# Tuning a nanobody's CDR3 against a PqqD family protein

The target is a PqqD family protein from the Terrabacteria group, possibly a single domain of it. The binding site consists of an exposed strand and the helices and loops beside it.

Target sequence: MKIKKGFVLRDVAGRSVVVATGAAAKKFRGMIMLNDTGKEIWIRLQKGMDQEEIIRSMAEDYEVSEEKVTADVQSLIGQMQENGFLEE

Starting nanobody (VHH): QLQLVESGGGLVQPGGSLRLSCEASGFTFSTSAMYWYRQAPGKQRELVAFIYSDGSTIYADSVKGRFTISRDNAKNTVYLQMNSLRPEDTAIYYCAKLDVYPVYTYSYWGKGTPVTVSS

Co-folded model of the target and the binder:
């Protein structure tokens, strides 16, 4: 799955924020603020990973169970799908 | 589709009152926290008032005692009663919702309703 054009990750005062730019900003009047875990999910989405790949990659990189990261990954991806951030 | 539609803005003299409304759709309003913020030309966004789903409220010091945020879950509507208005209250007022999750916070806002306080 891929993030649509116009949604970018920015650091603002030490926080990771996803904002709409360009034409996407005309359609989306919202903002997502990410903690460190959320940022890592976003970065993997930018690389084109699907949900299962993201969960496995994060569990491996942080030496935690896939069960522990699954809820966070599903929640963020679900929100992004609902708000039209992802290409399908 | 998530929508927040503000109304009730306008031109008012100092000391006057306005009541802003924000009609919400596309999400479960009764369990969502809602807030108003404002932005004057050339200035940063300023939080005005916040209301939790249980009805508890928080106000910016600049409006405390003059403004009242309230909600009507049956109408999916949040209100901002603005009394004793001053020229420095002039801004575009935006209704917003805030969702907090373990790894992200999501905020969404409407198009805004302009308020001008001048003699």
């Amino acid at each position: 799955m891929k993030i649509k054009k116009g949604f970018v990750l920015r650091d603002v005062a030490g926080r990771s924020v996803v904002v709409a730019t360009g034409a996407a900003a005309k359609k989306f009047r919202g903002m997502i603020m990410l903690n460190d875990t959320g940022k890592e999910i976003w970065i993997r989405l930018q690389k084109g990973m699907d949900q299962e790949e993201i969960i496995r990659s994060m569990a491996e990189d942080y030496e935690v169970s896939e069960e522990k990261v699954t809820a966070d990954v599903q929640s963020l991806i679900g929100q992004m799908q609902e708000n039209g951030f992802l290409e399908e | 589709q998530l929508q927040l539609v503000e109304s009730g803005g306008g031109l008012v003299q100092p000391g006057g009152s306005l009541r802003l409304s924000c009609e919400a759709s596309g999400f479960t309003f009764s369990t969502s926290a809602m807030y108003w913020y404002r932005q004057a030309p050339g200035k940063q966004r300023e939080l005005v008032a916040f209301i939790y789903s249980d009805g508890s409220t928080i106000y910016a010091d600049s409006v405390k005692g003059r403004f009242t945020i309230s909600r009507d879950n049956a109408k999916n509507t949040v209100y901002l009663q603005m009394n004793s208005l001053r020229p420095e209250d002039t801004a575009i007022y935006y209704c917003a919702k805030l969702d907090v999750y373990p790894v992200y916070t999501y905020s969404y806002w409407g198009k805004g309703t302009p308020v001008t306080v001048s003699s």

All structures and outcomes here are computed predictions, not measurements, and real binding may differ. Numbering is sequential along each chain and follows no antibody scheme.

At the start, the binder's Val103, Thr105, Ser107 and framework Trp109 form backbone hydrogen bonds with target Asn35, Met33, Met31 and Arg29, respectively, much like an added β-strand. Between them, binder Tyr104, Tyr106 and Tyr108 rest against the target. Each mutant is made from the best design so far, called the working design, and compared with it.

## The middle of the paired strand

The swaps Y104Q and T105Q together are predicted to make the nanobody bind far worse. Binder Tyr104 lies against target Ile32, Leu76 and Gln79 and hydrogen-bonds to Ser75, while the mutant cannot be placed reliably. Losing a ring from a partly hydrophobic patch is a plausible cost, but either swap could be responsible.

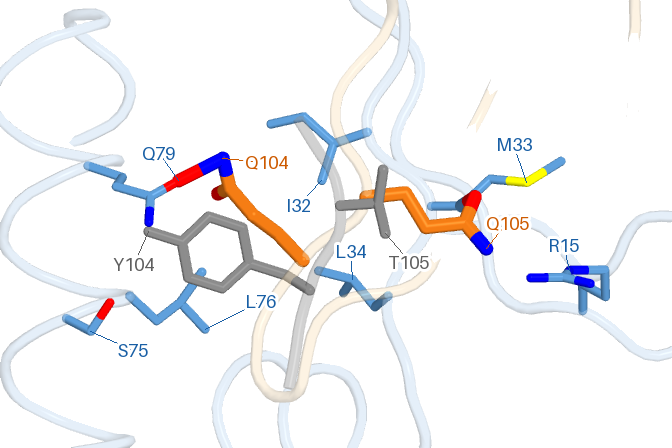
Y104Q and T105Q near target Ile32, Met33 and Leu76, with old side chains in gray, new ones in orange and target residues in blue. Only one of the repeated predictions is pictured each time, with dashes for its possible hydrogen bonds; the description keeps to bonds found in a majority of the models.

Predicted binding by the T105Y mutant trails that of the working design, so the starting sequence stays. Binder Thr105 holds target Met33 through its backbone, which tyrosine could also do, yet no dependable binding position emerges. Perhaps the small, β-branched threonine suits this stretch of strand better.

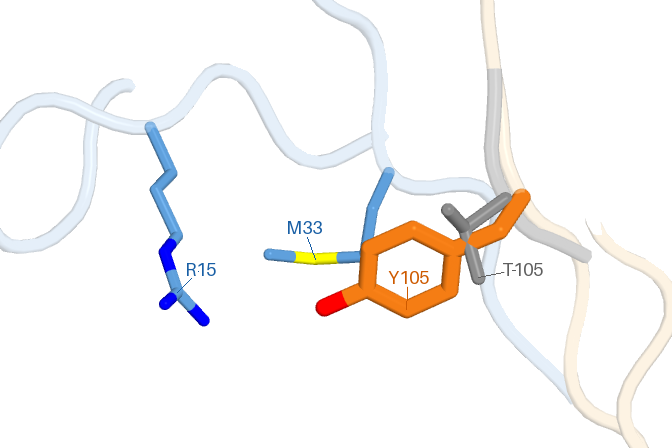
T105Y beside target Arg15 and Met33.

## CDR3 against the helices

V103H is predicted to enhance affinity and joins the working design. Binder Val103 offers target Asn35, Thr37, Gly38 and Asp72 only a nonpolar side chain. Histidine keeps the backbone pairing and adds hydrogen bonds to Asn35 and Asp72, which likely suits this polar corner. Its neighbours also adjust: binder Tyr104 leaves target Ser75 and reaches Met80, and binder Tyr101 and Tyr104 replace Tyr106 in bonding to target Asn83.

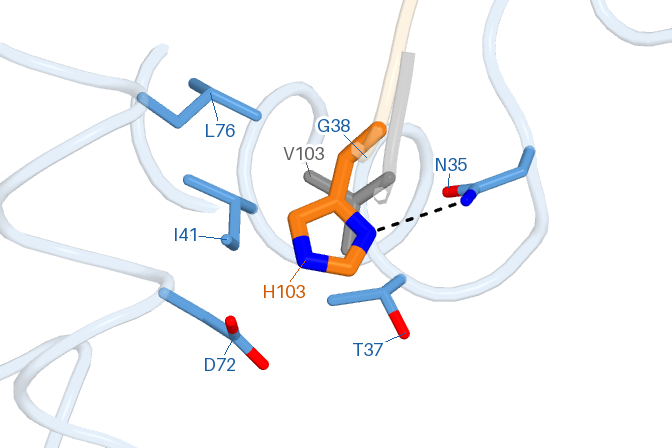
V103H among target Asn35, Thr37, Gly38 and Asp72.

Y104I with Y106I is expected to make the nanobody bind better, and both are carried forward. Binder Ile104 keeps contact with target Ile32, Leu34, Leu76 and Gln79, giving up Met80, Phe85 and the bond to Asn83. Binder Ile106 stays on target Phe28, Asn83 and Phe85 but leaves Ile32. Since contacts are lost, the gain may reflect fit, with compact, strand-favoring side chains settling more easily than rings. Neither swap can be credited alone.

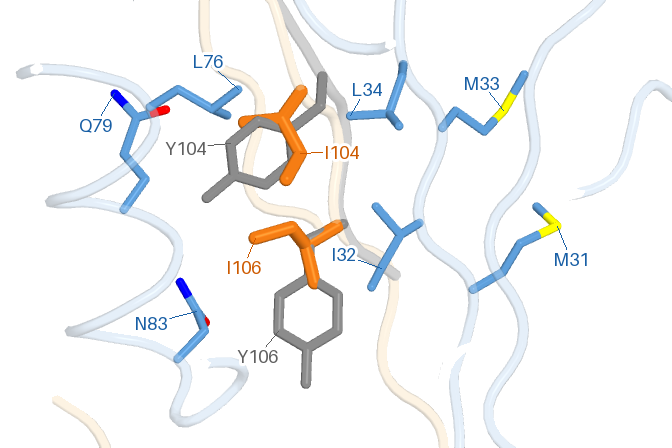
Y104I and Y106I with target Ile32, Leu34, Leu76, Gln79 and Asn83.

With I104R and Y108F, modelled binding falls far behind the working design, and the mutant has no reliable placement. Arginine would bring a charge against target Ile32, Leu34 and Leu76, while phenylalanine lacks the hydroxyl that binder Tyr108 can offer its hydrogen-bond partner, target Asn83. Burying a charge seems the larger problem, though the two effects are not separated.

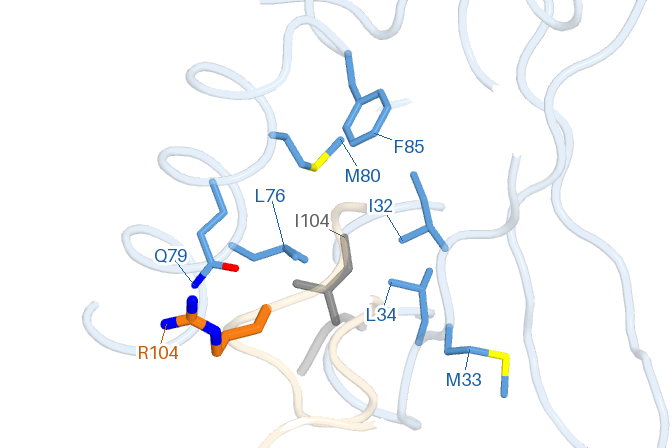
I104R near target Ile32, Leu34, Leu76 and Phe85.

H103G plus I104W is predicted to reduce affinity sharply. Binder Gly103 retains the backbone bond to target Asn35 but loses histidine's other contacts, including the bond to Asp72. Binder Pro102 also loses its bond to Asn35. Tryptophan keeps isoleucine's partners and adds target Met80, so the extra contact apparently either fails to compensate or brings strain of its own.

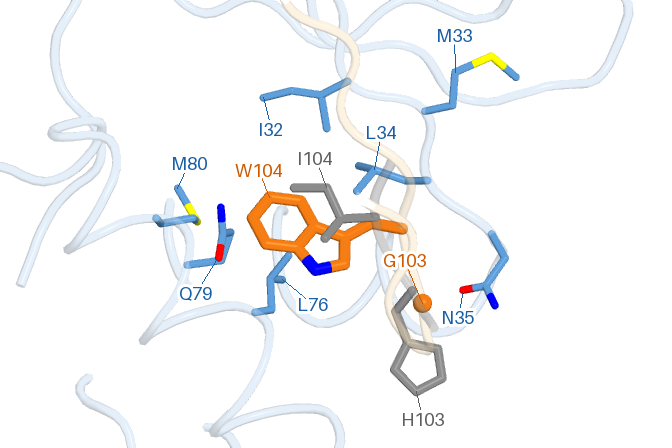
H103G and I104W with target Leu34, Asn35, Leu76 and Met80.

Y101T is predicted to make the nanobody bind worse, so tyrosine stays. Both side chains touch target Gln79, and binder Tyr108 even gains contact with target Arg29, so the contacts do not explain the loss. The broad ring may simply cover the helix surface better.

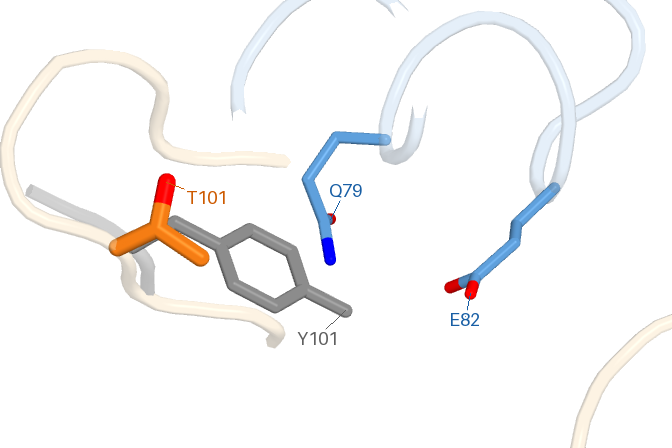
Y101T beside target Gln79 and Glu82.

## The ends of CDR3 and the patch between them

Computed binding by the S107F and Y108Q mutant surpasses that of the working design, which takes on both swaps. The contacts are unchanged: binder residue 107 pairs with the backbone of target Met31, and residue 108 touches target Phe28 and hydrogen-bonds to Asn83. Phenylalanine's greater strand preference might help, but the source of the gain is unresolved.

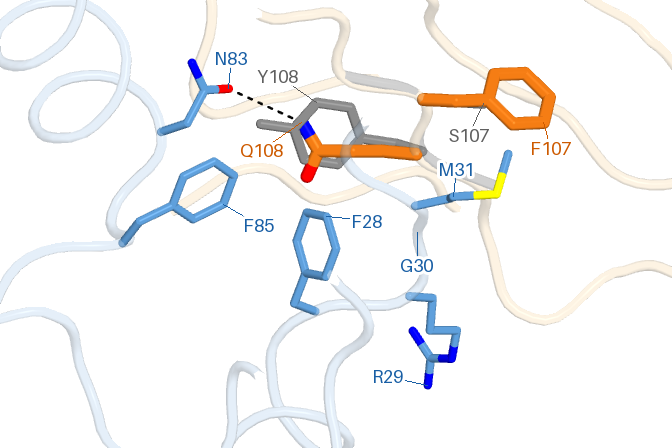
S107F and Y108Q near target Phe28, Met31 and Asn83.

V100D is predicted to be roughly affinity-neutral and is not kept. Neither valine nor aspartate makes lasting contact with the target, which probably explains why a new charge matters so little here.

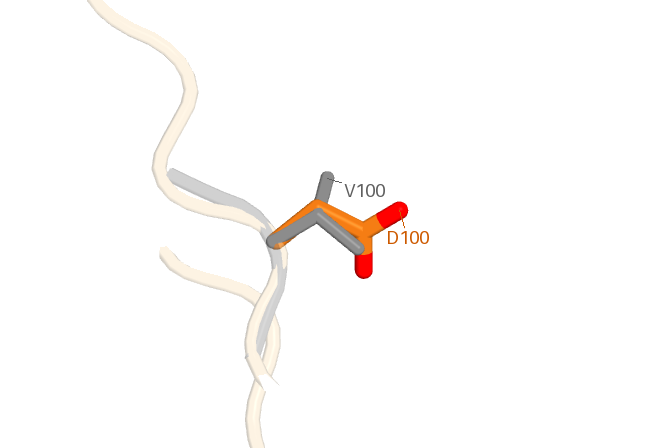
V100D, with no target residue close enough to be drawn.

Y101E together with I104R is expected to make the nanobody bind far worse. Binder Tyr101 normally leans on target Gln79 and Ile104 sits in the hydrophobic patch, but this mutant yields no trustworthy complex. Both mutants carrying Arg104 behave this way, suggesting that the patch rejects a charge, although Glu101 may contribute.

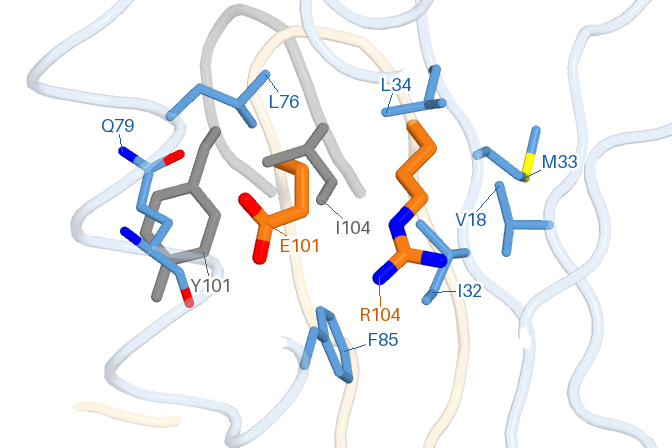
Y101E and I104R laid onto the earlier design's pose, near target Ile32, Leu34, Leu76 and Gln79.

Predicted binding by the Q108H mutant resembles that of the working design, so glutamine stays. Histidine preserves the hydrogen bond to target Asn83 but loses contact with Phe28, while binder Phe107 gains contact with target Met31 and Met33. These changes may roughly cancel.

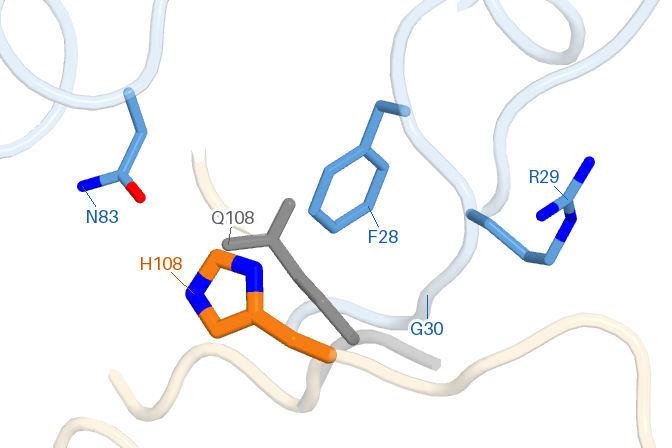
Q108H with target Phe28, Arg29, Gly30 and Asn83.

Y101D with I104T is computed to lower affinity greatly. Where binder Tyr101 and Ile104 have defined contacts around target Gln79 and the nearby leucines, the mutant has no convincing placement. Threonine is β-branched like isoleucine but smaller and polar, so it probably serves the patch poorly. Aspartate also removes the ring at binder position 101, which already appears to matter.

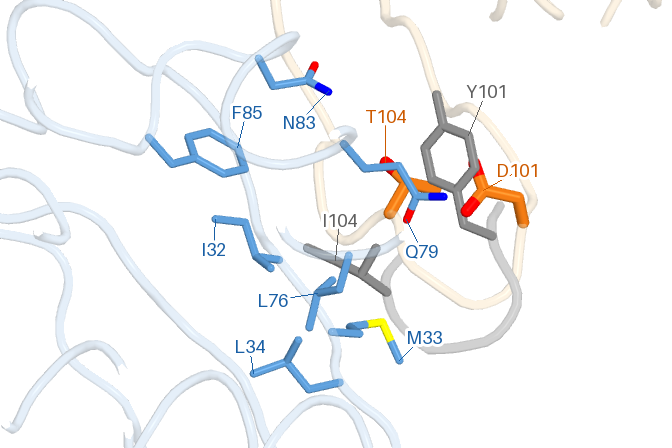
Y101D and I104T laid onto the earlier design's pose, near target Ile32, Leu34, Leu76 and Gln79.

D99G is predicted to leave binding about the same and is not adopted. Binder Asp99 only grazes target Asn83, and glycine makes no stable contact. The bonds from binder Pro102 to target Asn35 and from binder Gln108 to target Asn83 also disappear, suggesting that neither is essential.

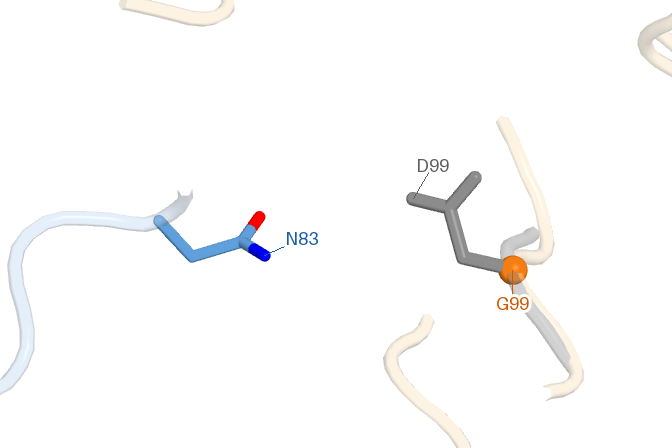
D99G near target Asn83.

## Along the strand, from Phe28 to Asp72 of the target

With Y101T and I106V, predicted binding trails the working design. Binder Thr101 still touches target Gln79, and Val106 keeps isoleucine's contacts with target Phe28, Asn83 and Phe85, so no lost partner accounts for the result. Y101T is unfavorable on its own and may explain the decline without any harm from valine.

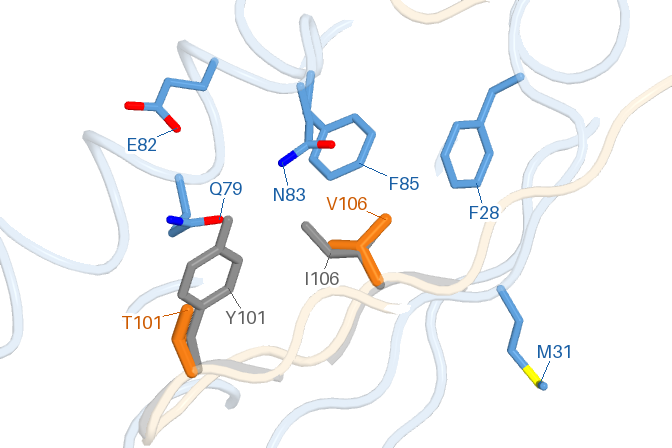
Y101T and I106V with target Phe28, Gln79, Asn83 and Phe85.

I104W plus I106Y is expected to reduce affinity severely. Both rings keep the isoleucines' partners. Binder Trp104 adds target Met80, Phe85 and a hydrogen bond to Gln79, while binder Tyr106 adds target Ile32. The binder's Leu2 and Phe27 also come into contact, and its Gln108 loses the bond to target Asn83. Touching more of the target is not enough: a plausible reading, consistent with the earlier gain from two isoleucines, is that two bulky rings force a less comfortable fit.

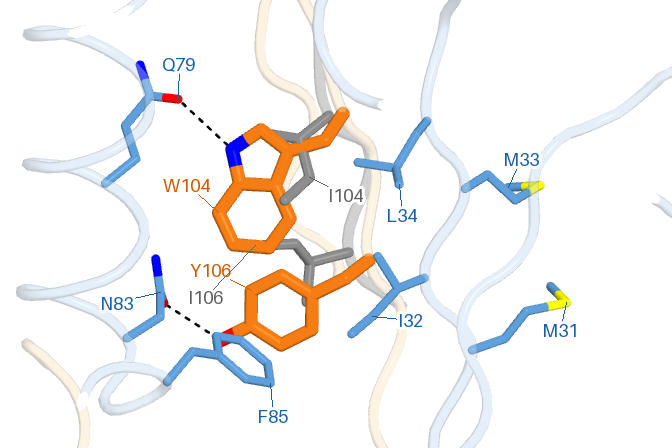
I104W and I106Y among target Ile32, Leu34, Gln79, Asn83 and Phe85.

P102H and I106T together are predicted to make the nanobody bind worse. Binder His102 keeps proline's backbone bond to target Asn35, but Thr106 loses target Phe28 and Asn83, retaining only Phe85. A new bond from binder Tyr101 to target Gln79 does not rescue the mutant. Poorer hydrophobic coverage is a likely cause, though losing proline's rigidity could also matter.

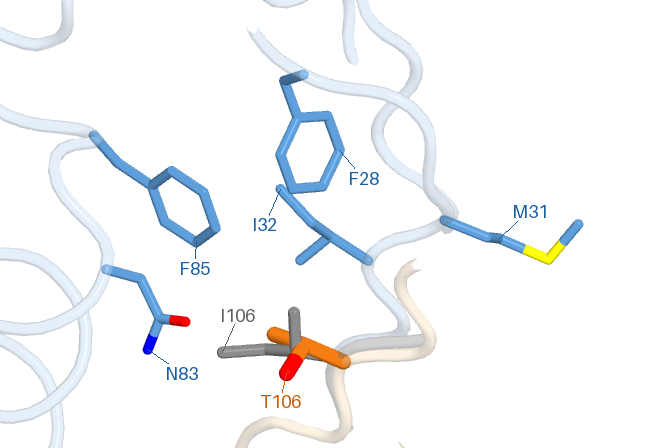
I106T near target Phe28, Asn83 and Phe85.

Modelled binding by the H103Y and F107V mutant is similar to that of the working design, which stays unchanged. Like histidine, binder Tyr103 pairs with target Asn35, touches Thr37 and hydrogen-bonds to Asp72. The additional bond to Asn35 is lost, as is the one from binder Gln108 to target Asn83. Binder Val107 keeps the backbone bond to target Met31, so each replacement appears able to do the main job of its position.

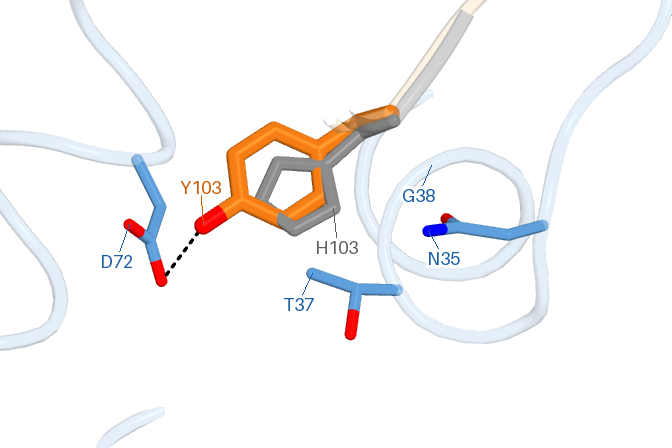
H103Y with target Asn35, Thr37, Gly38 and Asp72.

## The whole interface

The best design overall carries V103H, Y104I, Y106I, S107F and Y108Q. It is predicted to bind far better than the start, with moderate confidence in the modelled interface.

Final sequence: QLQLVESGGGLVQPGGSLRLSCEASGFTFSTSAMYWYRQAPGKQRELVAFIYSDGSTIYADSVKGRFTISRDNAKNTVYLQMNSLRPEDTAIYYCAKLDVYPHITIFQWGKGTPVTVSS

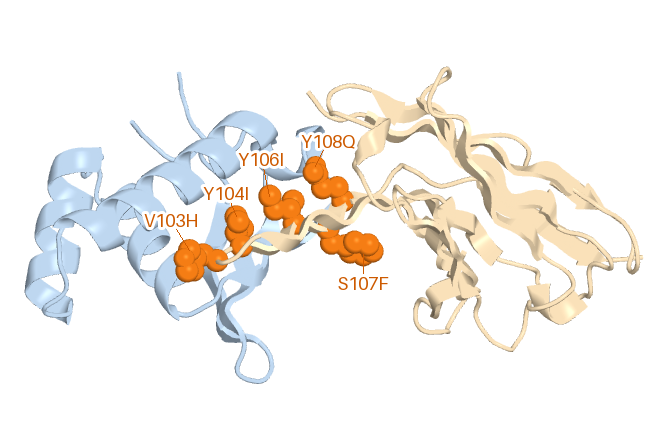
The final complex, with the target in pale blue, the binder in pale orange and side chains that differ from the start as orange spheres.

The predictions favor a binder that pairs with the target's strand through the backbone at positions 103, 105, 107 and 109. At binder position 103 they favor a side chain that hydrogen-bonds to target Asp72: histidine, or possibly tyrosine. At 104 and 106 they favor compact hydrophobic residues, with one isoleucine facing target Ile32, Leu34 and Leu76 and another facing Phe28 and Phe85, although that evidence comes entirely from paired swaps.

Around this core, the predictions support keeping binder Tyr101 and Thr105 and combining Phe107 with Gln108, with some latitude at those last two positions and at 99 and 100. They argue against charged or polar replacements for Ile104, bulky rings at both 104 and 106 and, less certainly, glycine at 103 or threonine at 106.